# Reviewing a nanobody interface on a DUF1440 protein

A tryptophan in a proline-rich loop marks one edge of the binding site on this target, a DUF1440 domain-containing protein from Thermoleophilia. The binder is a 114-residue nanobody. All structures and binding effects described here are computed predictions, not measurements.

Target sequence: MKALTNGALAGLIGTAAMTAAQAAEMRVTGRPPSTVPGQVASKLLGLKPGDDEALSRISLGMHWTHGMTQGAVRALVGRSGLRGAAAAAAHFALMWSSDVMLYKALGISPWPWHWSVEELAPDIGHKGLYAVVTSAAYDRLS

Starting nanobody: QVQLVESGGGLVQAEGSLRLSCLVSGDLFYVSELGWYRQAPGKQREFVARIVPFIPPKYADSVRGRFTISKDNSKKTLYLQMGSLQPEDTAVYYCRLRLQVSYWGQGTQVTVSS

This is the structural model for those sequences.
């Protein structure tokens, strides 16, 4: 119970760091915010958002929910005996591969070997930052 | 999977108007960034206009005030209303849907004669 709670809190911290990095990247690149989280949530829950505001709210909720959930997953990685950088690396691999499998299964994207560098690099970079920050935060909380 | 089909291109005289349409098959339309790009012969593909949830549409400076992007969620159709057309607007116009990756249509030719 405490490990999963500490995991969720670590995931919130990691999500905050990732969100800041995404905002900085968008200011440099001019890219608009992603709606991938809203697409994932809508397909998983069988929702059909009626307008763009509903989609944005769903995306925001899913963004933070996913971050807290992956923080709990990091806590479970720790129960395998992994710590420090090894735990962060294992967590990233688990999270990234599961996200990619989910995108493919939901029809949101093809497999990553079909992605361009402009699509792949930010995804790995932002999720990598999340995994590093979440793992560091989790190690401090537990 | 997701397919985008552009239509509405053609030959038009300078100062004329055209409306391009992009029909999106699949269920990714209403939750995605949608846009128009164009590519003249021998040039790089360039941004024309985009629409995303909650953000006002964005236009390239060269088309601002002359082109209008819009969409109809019920028909899964993206539009580009092009007015005051000039020979420099001659290009193949591509529809783009962007989510995790970008999906592109085959393009529709717009030719503006002087």
């Amino acid at each position: 119970m405490k490990a999963l709670t500490n995991g969720a809190l670590a995931g919130l911290i990691g999500t905050a760091a990732m969100t800041a990095a995404q905002a900085a990247e968008m200011r440099v690149t001019g890219r608009p915010p992603s709606t991938v989280p809203g697409q994932v949530a809508s397909k998983l829950l069988g929702l059909k958002p009626g307008d763009d505001e509903a989609l944005s709210r769903i995306s925001l909720g899913m963004h933070w929910t996913h971050g807290m959930t992956q923080g709990a997953v990091r806590a479970l990685v720790g129960r395998s005996g992994l710590r420090g950088a090894a735990a962060a690396a294992a967590h990233f691999a688990l999270m990234w591969s599961s996200d990619v499998m989910l995108y493919k299964a939901l029809g949101i994207s093809p497999w990553p070997w079909h992605w361009s560098v402009e699509e792949l690099a930010p995804d790995i970079g932002h999720k990598g930052l999340y995994a590093v920050v979440t793992s560091a935060a989790y190690d401090r909380l537990s | 999977q997701v397919q985008l089909v552009e239509s509405g291109g053609g030959l038009v005289q300078a100062e004329g108007s055209l409306r391009l349409s992009c029909l999106v098959s699949g269920d990714l339309f209403y939750v995605s960034e949608l846009g128009w790009y164009r590519q003249a012969p021998g040039k790089q593909r360039e941004f024309v206009a985009r629409i995303v949830p909650f953000i006002p549409p964005k236009y390239a400076d060269s088309v601002r005030g002359r082109f209008t992007i819009s969409k109809d969620n019920s028909k899964k159709t993206l539009y580009l209303q092009m007015g005051s057309l000039q020979p420099e607007d001659t290009a193949v116009y591509y529809c783009r849907l962007r989510l995790q990756v970008s999906y592109w249509g085959q393009g529709t030719q717009v030719t503006v004669s002087s």

Numbering is sequential along each chain, not by an antibody scheme. Mutations are always in the binder, and the baseline is the best design so far.

## 1. Positions 54 and 99

Phe54 to His changes a CDR2 ring lying against the target's Asp52, Glu53 and Ser56. Leu99 to Phe changes a CDR3 residue touching target Val36, Gln39 and Ile108.

Built from the starting design, this variant is predicted to be the weaker binder. It has no reliable docked position, so contacts cannot show which mutation is responsible.

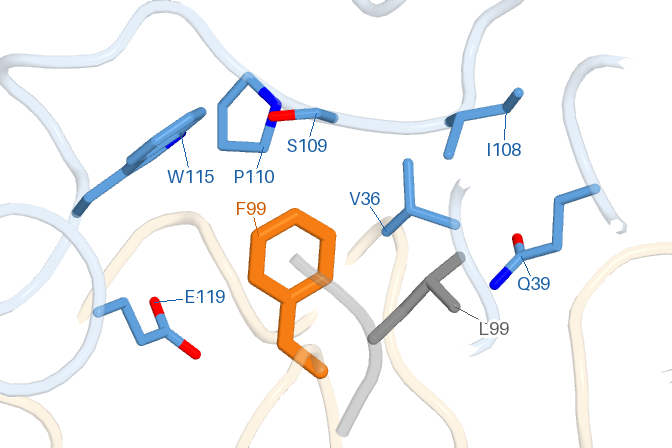
Leu99 to Phe near target Val36, Gln39 and Ile108, with the old side chain gray, the new one orange and target residues blue. In every panel, a dashed line is a polar contact in that particular model; the text follows the consensus of the predictions, so the two can differ.

## 2. Positions 32 and 54

Ser32 to Ala removes a CDR1 hydroxyl from a residue grazing target Thr35 and Gln39. Phe54 to Asn puts an amide beside target Asp52, Glu53 and Ser56.

The pair is predicted to enhance affinity and becomes the baseline. Asn54 hydrogen-bonds to target Ser56 and, through its backbone, to Asp52, while Ala32 only brushes Thr35. Binder Leu28 gains contact with target Gln39. An amide plausibly suits this polar, acidic patch better than a phenyl ring, though neither mutation is tested alone.

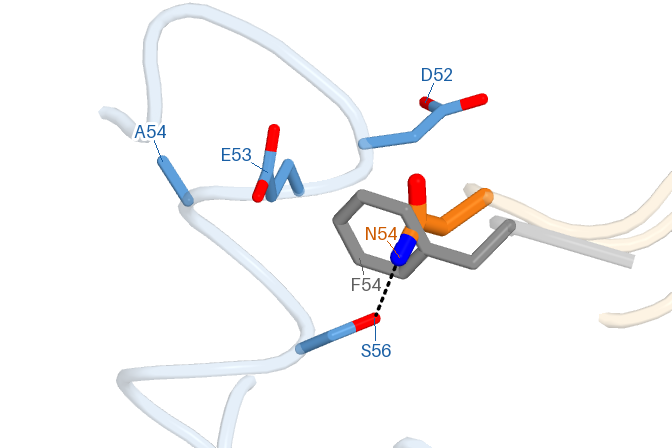
Phe54 to Asn beside target Asp52, Glu53 and Ser56.

## 3. Positions 27, 30 and 31

In CDR1, Asp27 to Ile replaces the salt-bridge partner of target Lys43, and Tyr30 to Phe alters a ring on target Pro49. Val31 to Ile enlarges a residue that touches target Gln39 and Leu55 and hydrogen-bonds through its backbone to Thr35.

This mutant should bind far less avidly than the baseline. No dependable pose emerges. Losing the charge pair is one plausible cause.

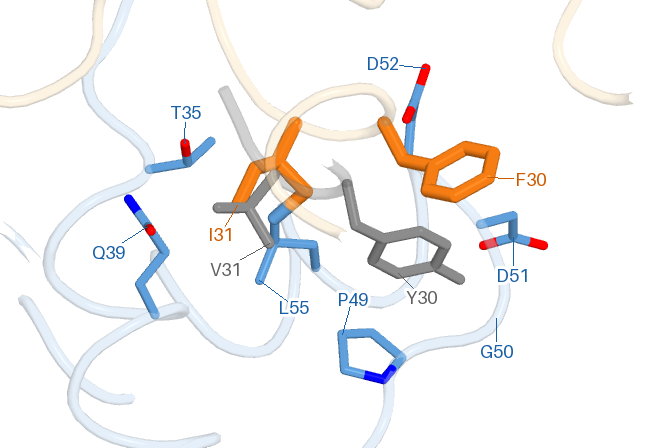
Val31 to Ile and Tyr30 to Phe near target Thr35, Gln39, Pro49 and Leu55.

## 4. Positions 30 and 101

Tyr30 to Trp enlarges the ring on target Pro49. Val101 to Thr adds a CDR3 hydroxyl against target Ser109, Pro110, Trp115 and Glu119.

This variant is modelled as the stronger binder, and both mutations carry forward. Trp30 spreads across target Leu47, Lys48, Pro49, Asp51 and Leu55, while Thr101 keeps all of valine's partners except Ser109. Binder Gln100 gains contact with target Ile108, although binder Val31 and Asn54 lose their backbone hydrogen bonds. The indole's broader coverage may outweigh those losses, but threonine could also contribute.

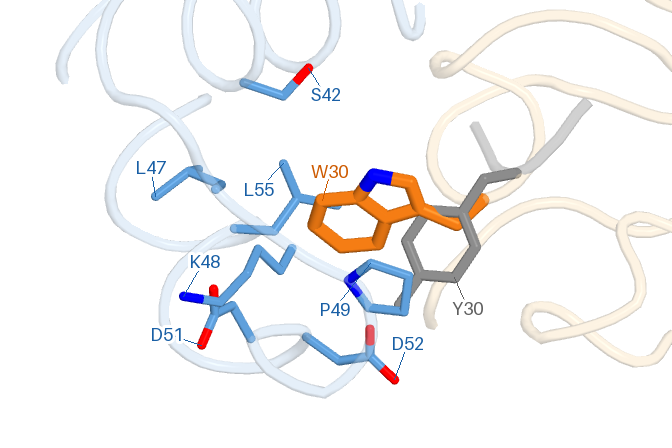
Tyr30 to Trp among target Leu47, Lys48, Pro49 and Leu55.

## 5. Positions 31 and 99

Val31 to Ile adds a carbon against target Gln39 and Leu55. Leu99 to Trp introduces a large ring at target Gln39 and Ile108.

Together they are predicted to reduce affinity sharply, and the model cannot place the binder with confidence. Both positions touch target Gln39, so the added bulk may crowd it.

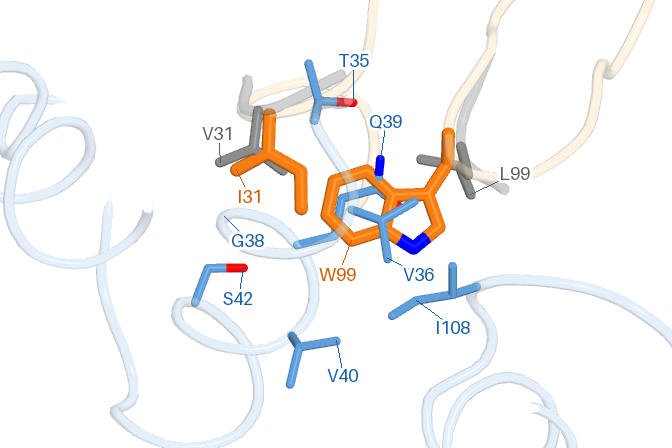
Leu99 to Trp and Val31 to Ile, overlaid on the earlier pose near target Gln39 and Ile108.

## 6. Positions 28, 33 and 55

Leu28 to Arg adds a positive charge against target Gln39 and Lys43. Glu33 to Asp shortens a side chain on target Pro32, and Ile55 to Leu reshapes one on target Pro33.

The mutant should bind much less avidly than the baseline. Its placement is uncertain, though repulsion between the arginine and target Lys43 is a reasonable suspicion.

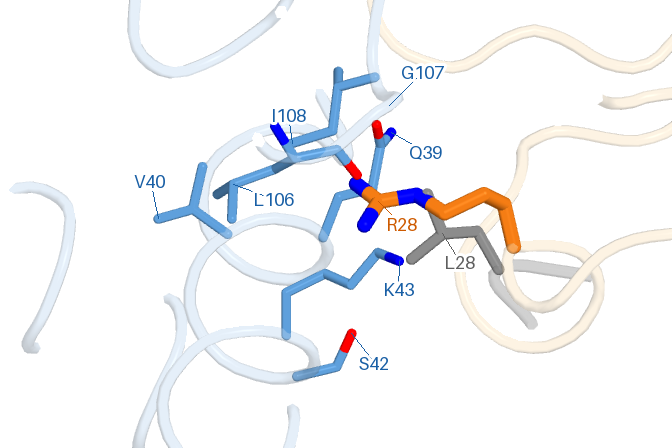
Leu28 to Arg, overlaid on the earlier pose near target Gln39 and Lys43.

## 7. Positions 57, 98 and 103

Pro57 to Ile changes a CDR2 residue with no lasting target contact. Arg98 to Gln neutralizes a CDR3 residue lying against target Arg31. Tyr103 to Ile removes a binder ring that skims target Ile108, Ser109 and Pro110.

The resulting variant is the stronger predicted binder and becomes the baseline. Gln98 lightly touches target Thr35 and Gln39, and neither isoleucine engages the target steadily. With so little new contact, relief of repulsion between the two arginines is the likeliest explanation, though it is not isolated.

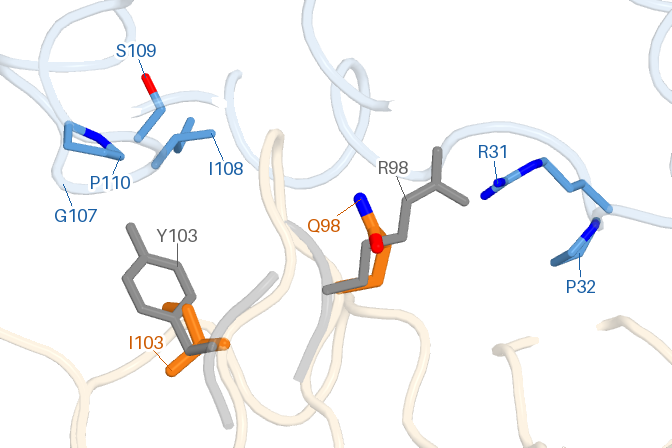
Arg98 to Gln and Tyr103 to Ile near target Arg31, Ile108, Ser109 and Pro110.

## 8. Positions 27 and 52

Asp27 to His removes the acid paired with target Lys43. Val52 to Ile enlarges a CDR2 residue resting on target Pro32.

Predicted affinity falls far below the baseline, and no trustworthy complex forms. A mostly neutral histidine would not sustain the salt bridge, and isoleucine may also fit poorly.

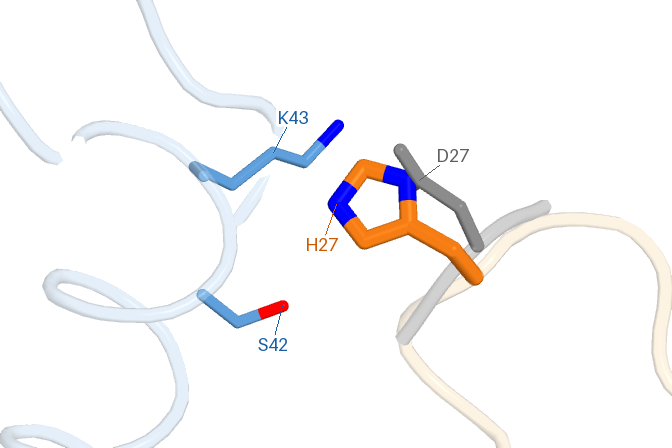
Asp27 to His, overlaid on the earlier pose near target Ser42 and Lys43.

## 9. Positions 27 and 28

Asp27 to Glu lengthens the acid paired with target Lys43. Leu28 to Val shortens the neighbor lying on target Gln39 and Lys43.

This mutant should bind far less avidly than the baseline. Glu27 makes no stable contact, Val28 only grazes target Lys43, and binder Gln100 loses its packing on target Ile108. Keeping the charge is apparently insufficient, and side-chain reach probably matters at one or both positions.

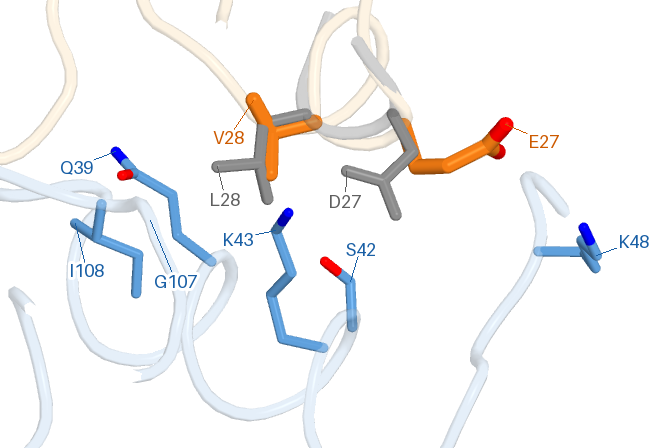
Leu28 to Val and Asp27 to Glu near target Gln39 and Lys43.

## 10. Positions 33, 100 and 102

Glu33 to Asp shortens the contact with target Pro32. Gln100 to Asp changes a residue nestled among target Val36, Tyr103, Ile108, Ser109 and Trp115, with a backbone-to-backbone hydrogen bond to Ile108. Ser102 to Met enlarges a residue whose backbone bonds to target Glu119.

The variant is computed to be much the weaker binder, with no settled pose. Placing a short, charged side chain in the largely nonpolar surroundings of position 100 may be costly.

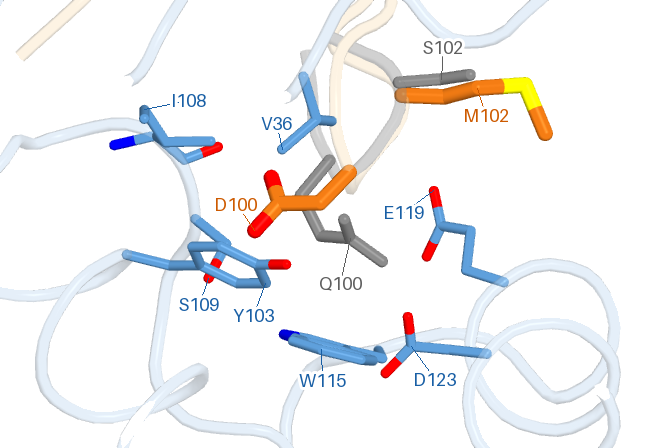
Gln100 to Asp and Ser102 to Met, overlaid on the earlier pose near target Tyr103, Trp115 and Glu119.

## 11. Positions 28 and 32

Leu28 to Tyr sets a ring against target Gln39 and Lys43. Ala32 to Arg lengthens a residue that just reaches target Thr35.

These mutations are predicted to reduce affinity greatly. Docking becomes unreliable, perhaps because one or both side chains are too large.

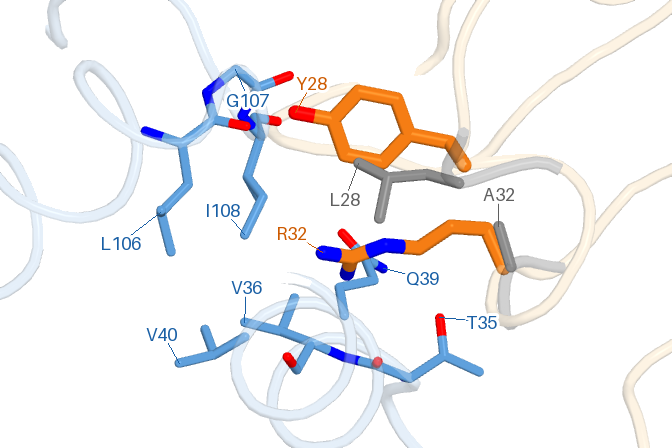
Leu28 to Tyr and Ala32 to Arg, overlaid on the earlier pose near target Thr35 and Gln39.

## 12. Positions 99 and 102

Leu99 to Phe puts a ring at target Gln39 and Ile108. Ser102 to Tyr adds another where the binder's backbone bonds to target Glu119.

The mutant should bind much less avidly than the baseline and lacks a credible pose. Phe99 also appears in variant 1 with a different partner, which casts suspicion on it without clearing Tyr102.

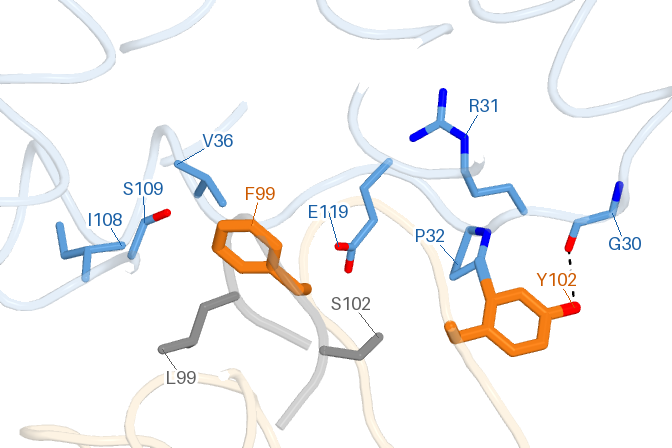
Leu99 to Phe and Ser102 to Tyr, with target Val36, Ile108 and Glu119.

## 13. Positions 28, 54 and 96

Leu28 to Tyr changes the contact with target Gln39 and Lys43. Asn54 to His alters a residue now touching only target Asp52. Arg96 to Ser changes a CDR3 residue with no steady target partner.

This variant is modelled as far weaker than the baseline, without a well-defined complex. Tyr28 and His54 each recur from earlier weakened variants, so either could be responsible.

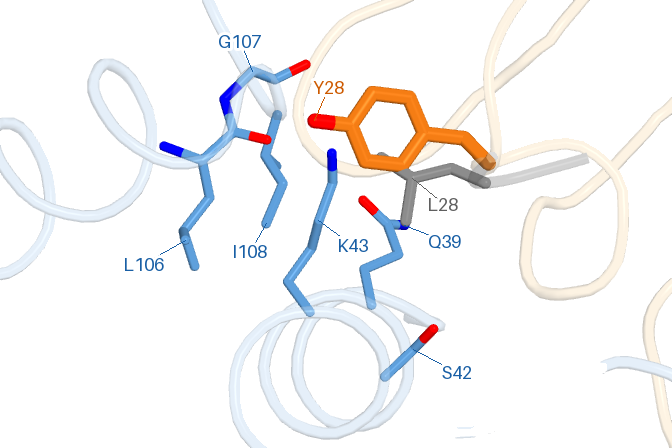
Leu28 to Tyr, overlaid on the earlier pose near target Gln39 and Lys43.

## 14. Positions 99 and 102

Leu99 to Tyr brings a polar ring to target Gln39 and Ile108, while Ser102 to Tyr adds bulk beside target Glu119.

The pair is predicted to reduce affinity steeply, leaving the binder's position unresolved. Every variant with an aromatic at 99 fares poorly, suggesting a leucine-sized space, although each carries a second mutation.

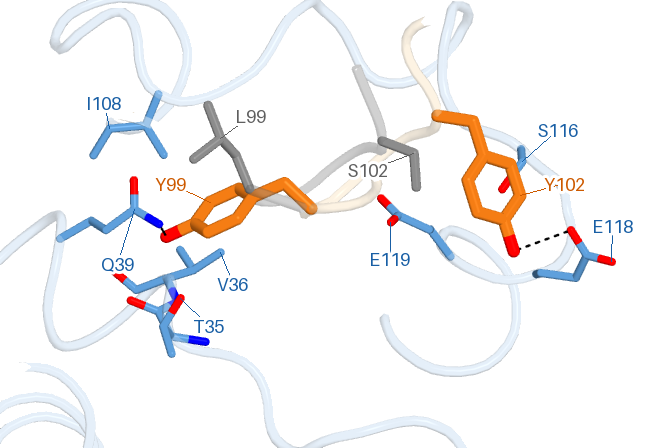
Leu99 to Tyr and Ser102 to Tyr, with target Gln39, Ile108 and Glu119.

## 15. Positions 32 and 50

Ala32 to Gly removes a methyl from a residue brushing target Thr35. Arg50 to Lys changes a CDR2 side chain resting on target Pro32.

This mutant should bind far less avidly than the baseline. There is no firm pose to explain why. Glycine may loosen CDR1, or lysine may cover the proline less well than arginine's flat guanidinium group.

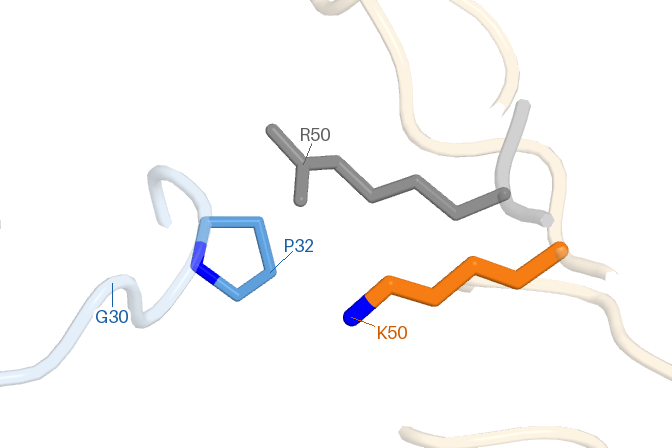
Arg50 to Lys near target Gly30 and Pro32.

## What this target favors

The best design is variant 7, with a confidently modelled interface and much stronger predicted binding than the start. It carries the mutations to Trp30, Ala32, Asn54, Ile57, Gln98, Thr101 and Ile103.

Final nanobody: QVQLVESGGGLVQAEGSLRLSCLVSGDLFWVAELGWYRQAPGKQREFVARIVPNIPIKYADSVRGRFTISKDNSKKTLYLQMGSLQPEDTAVYYCRLQLQTSIWGQGTQVTVSS

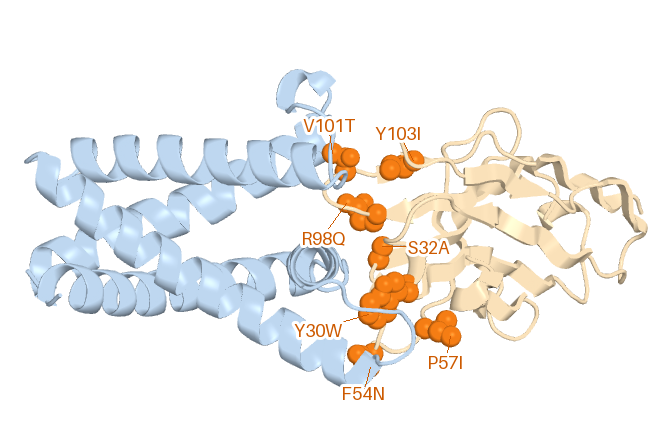
The whole final complex, with the target pale blue, the binder pale orange and side chains that differ from the start as orange spheres.

Because mutations always come in groups, preferences at single positions remain inferences. In CDR1, the predictions favor a short acid, Asp27, opposite target Lys43, aliphatic Leu28 and Val31 around target Gln39, and a broad Trp30 ring over target Pro49 and Leu55. Binder Glu33, Arg50, Val52 and Ile55 cover target Pro32 and Pro33, with a small polar Asn54 beside target Asp52.

In CDR3, they favor neutral Gln98, aliphatic Leu99 on target Ile108, and uncharged Gln100 and Thr101 against target Trp115. Small Ser102 offers its backbone to target Glu119.

The predictions argue against positive charge facing target Arg31 or Lys43, aromatics at binder positions 28, 99 and 102, and an acid at 100. Even conservative swaps at 27, 31, 33, 50, 52 and 55 deserve caution, since each appears only in variants expected to bind far more weakly.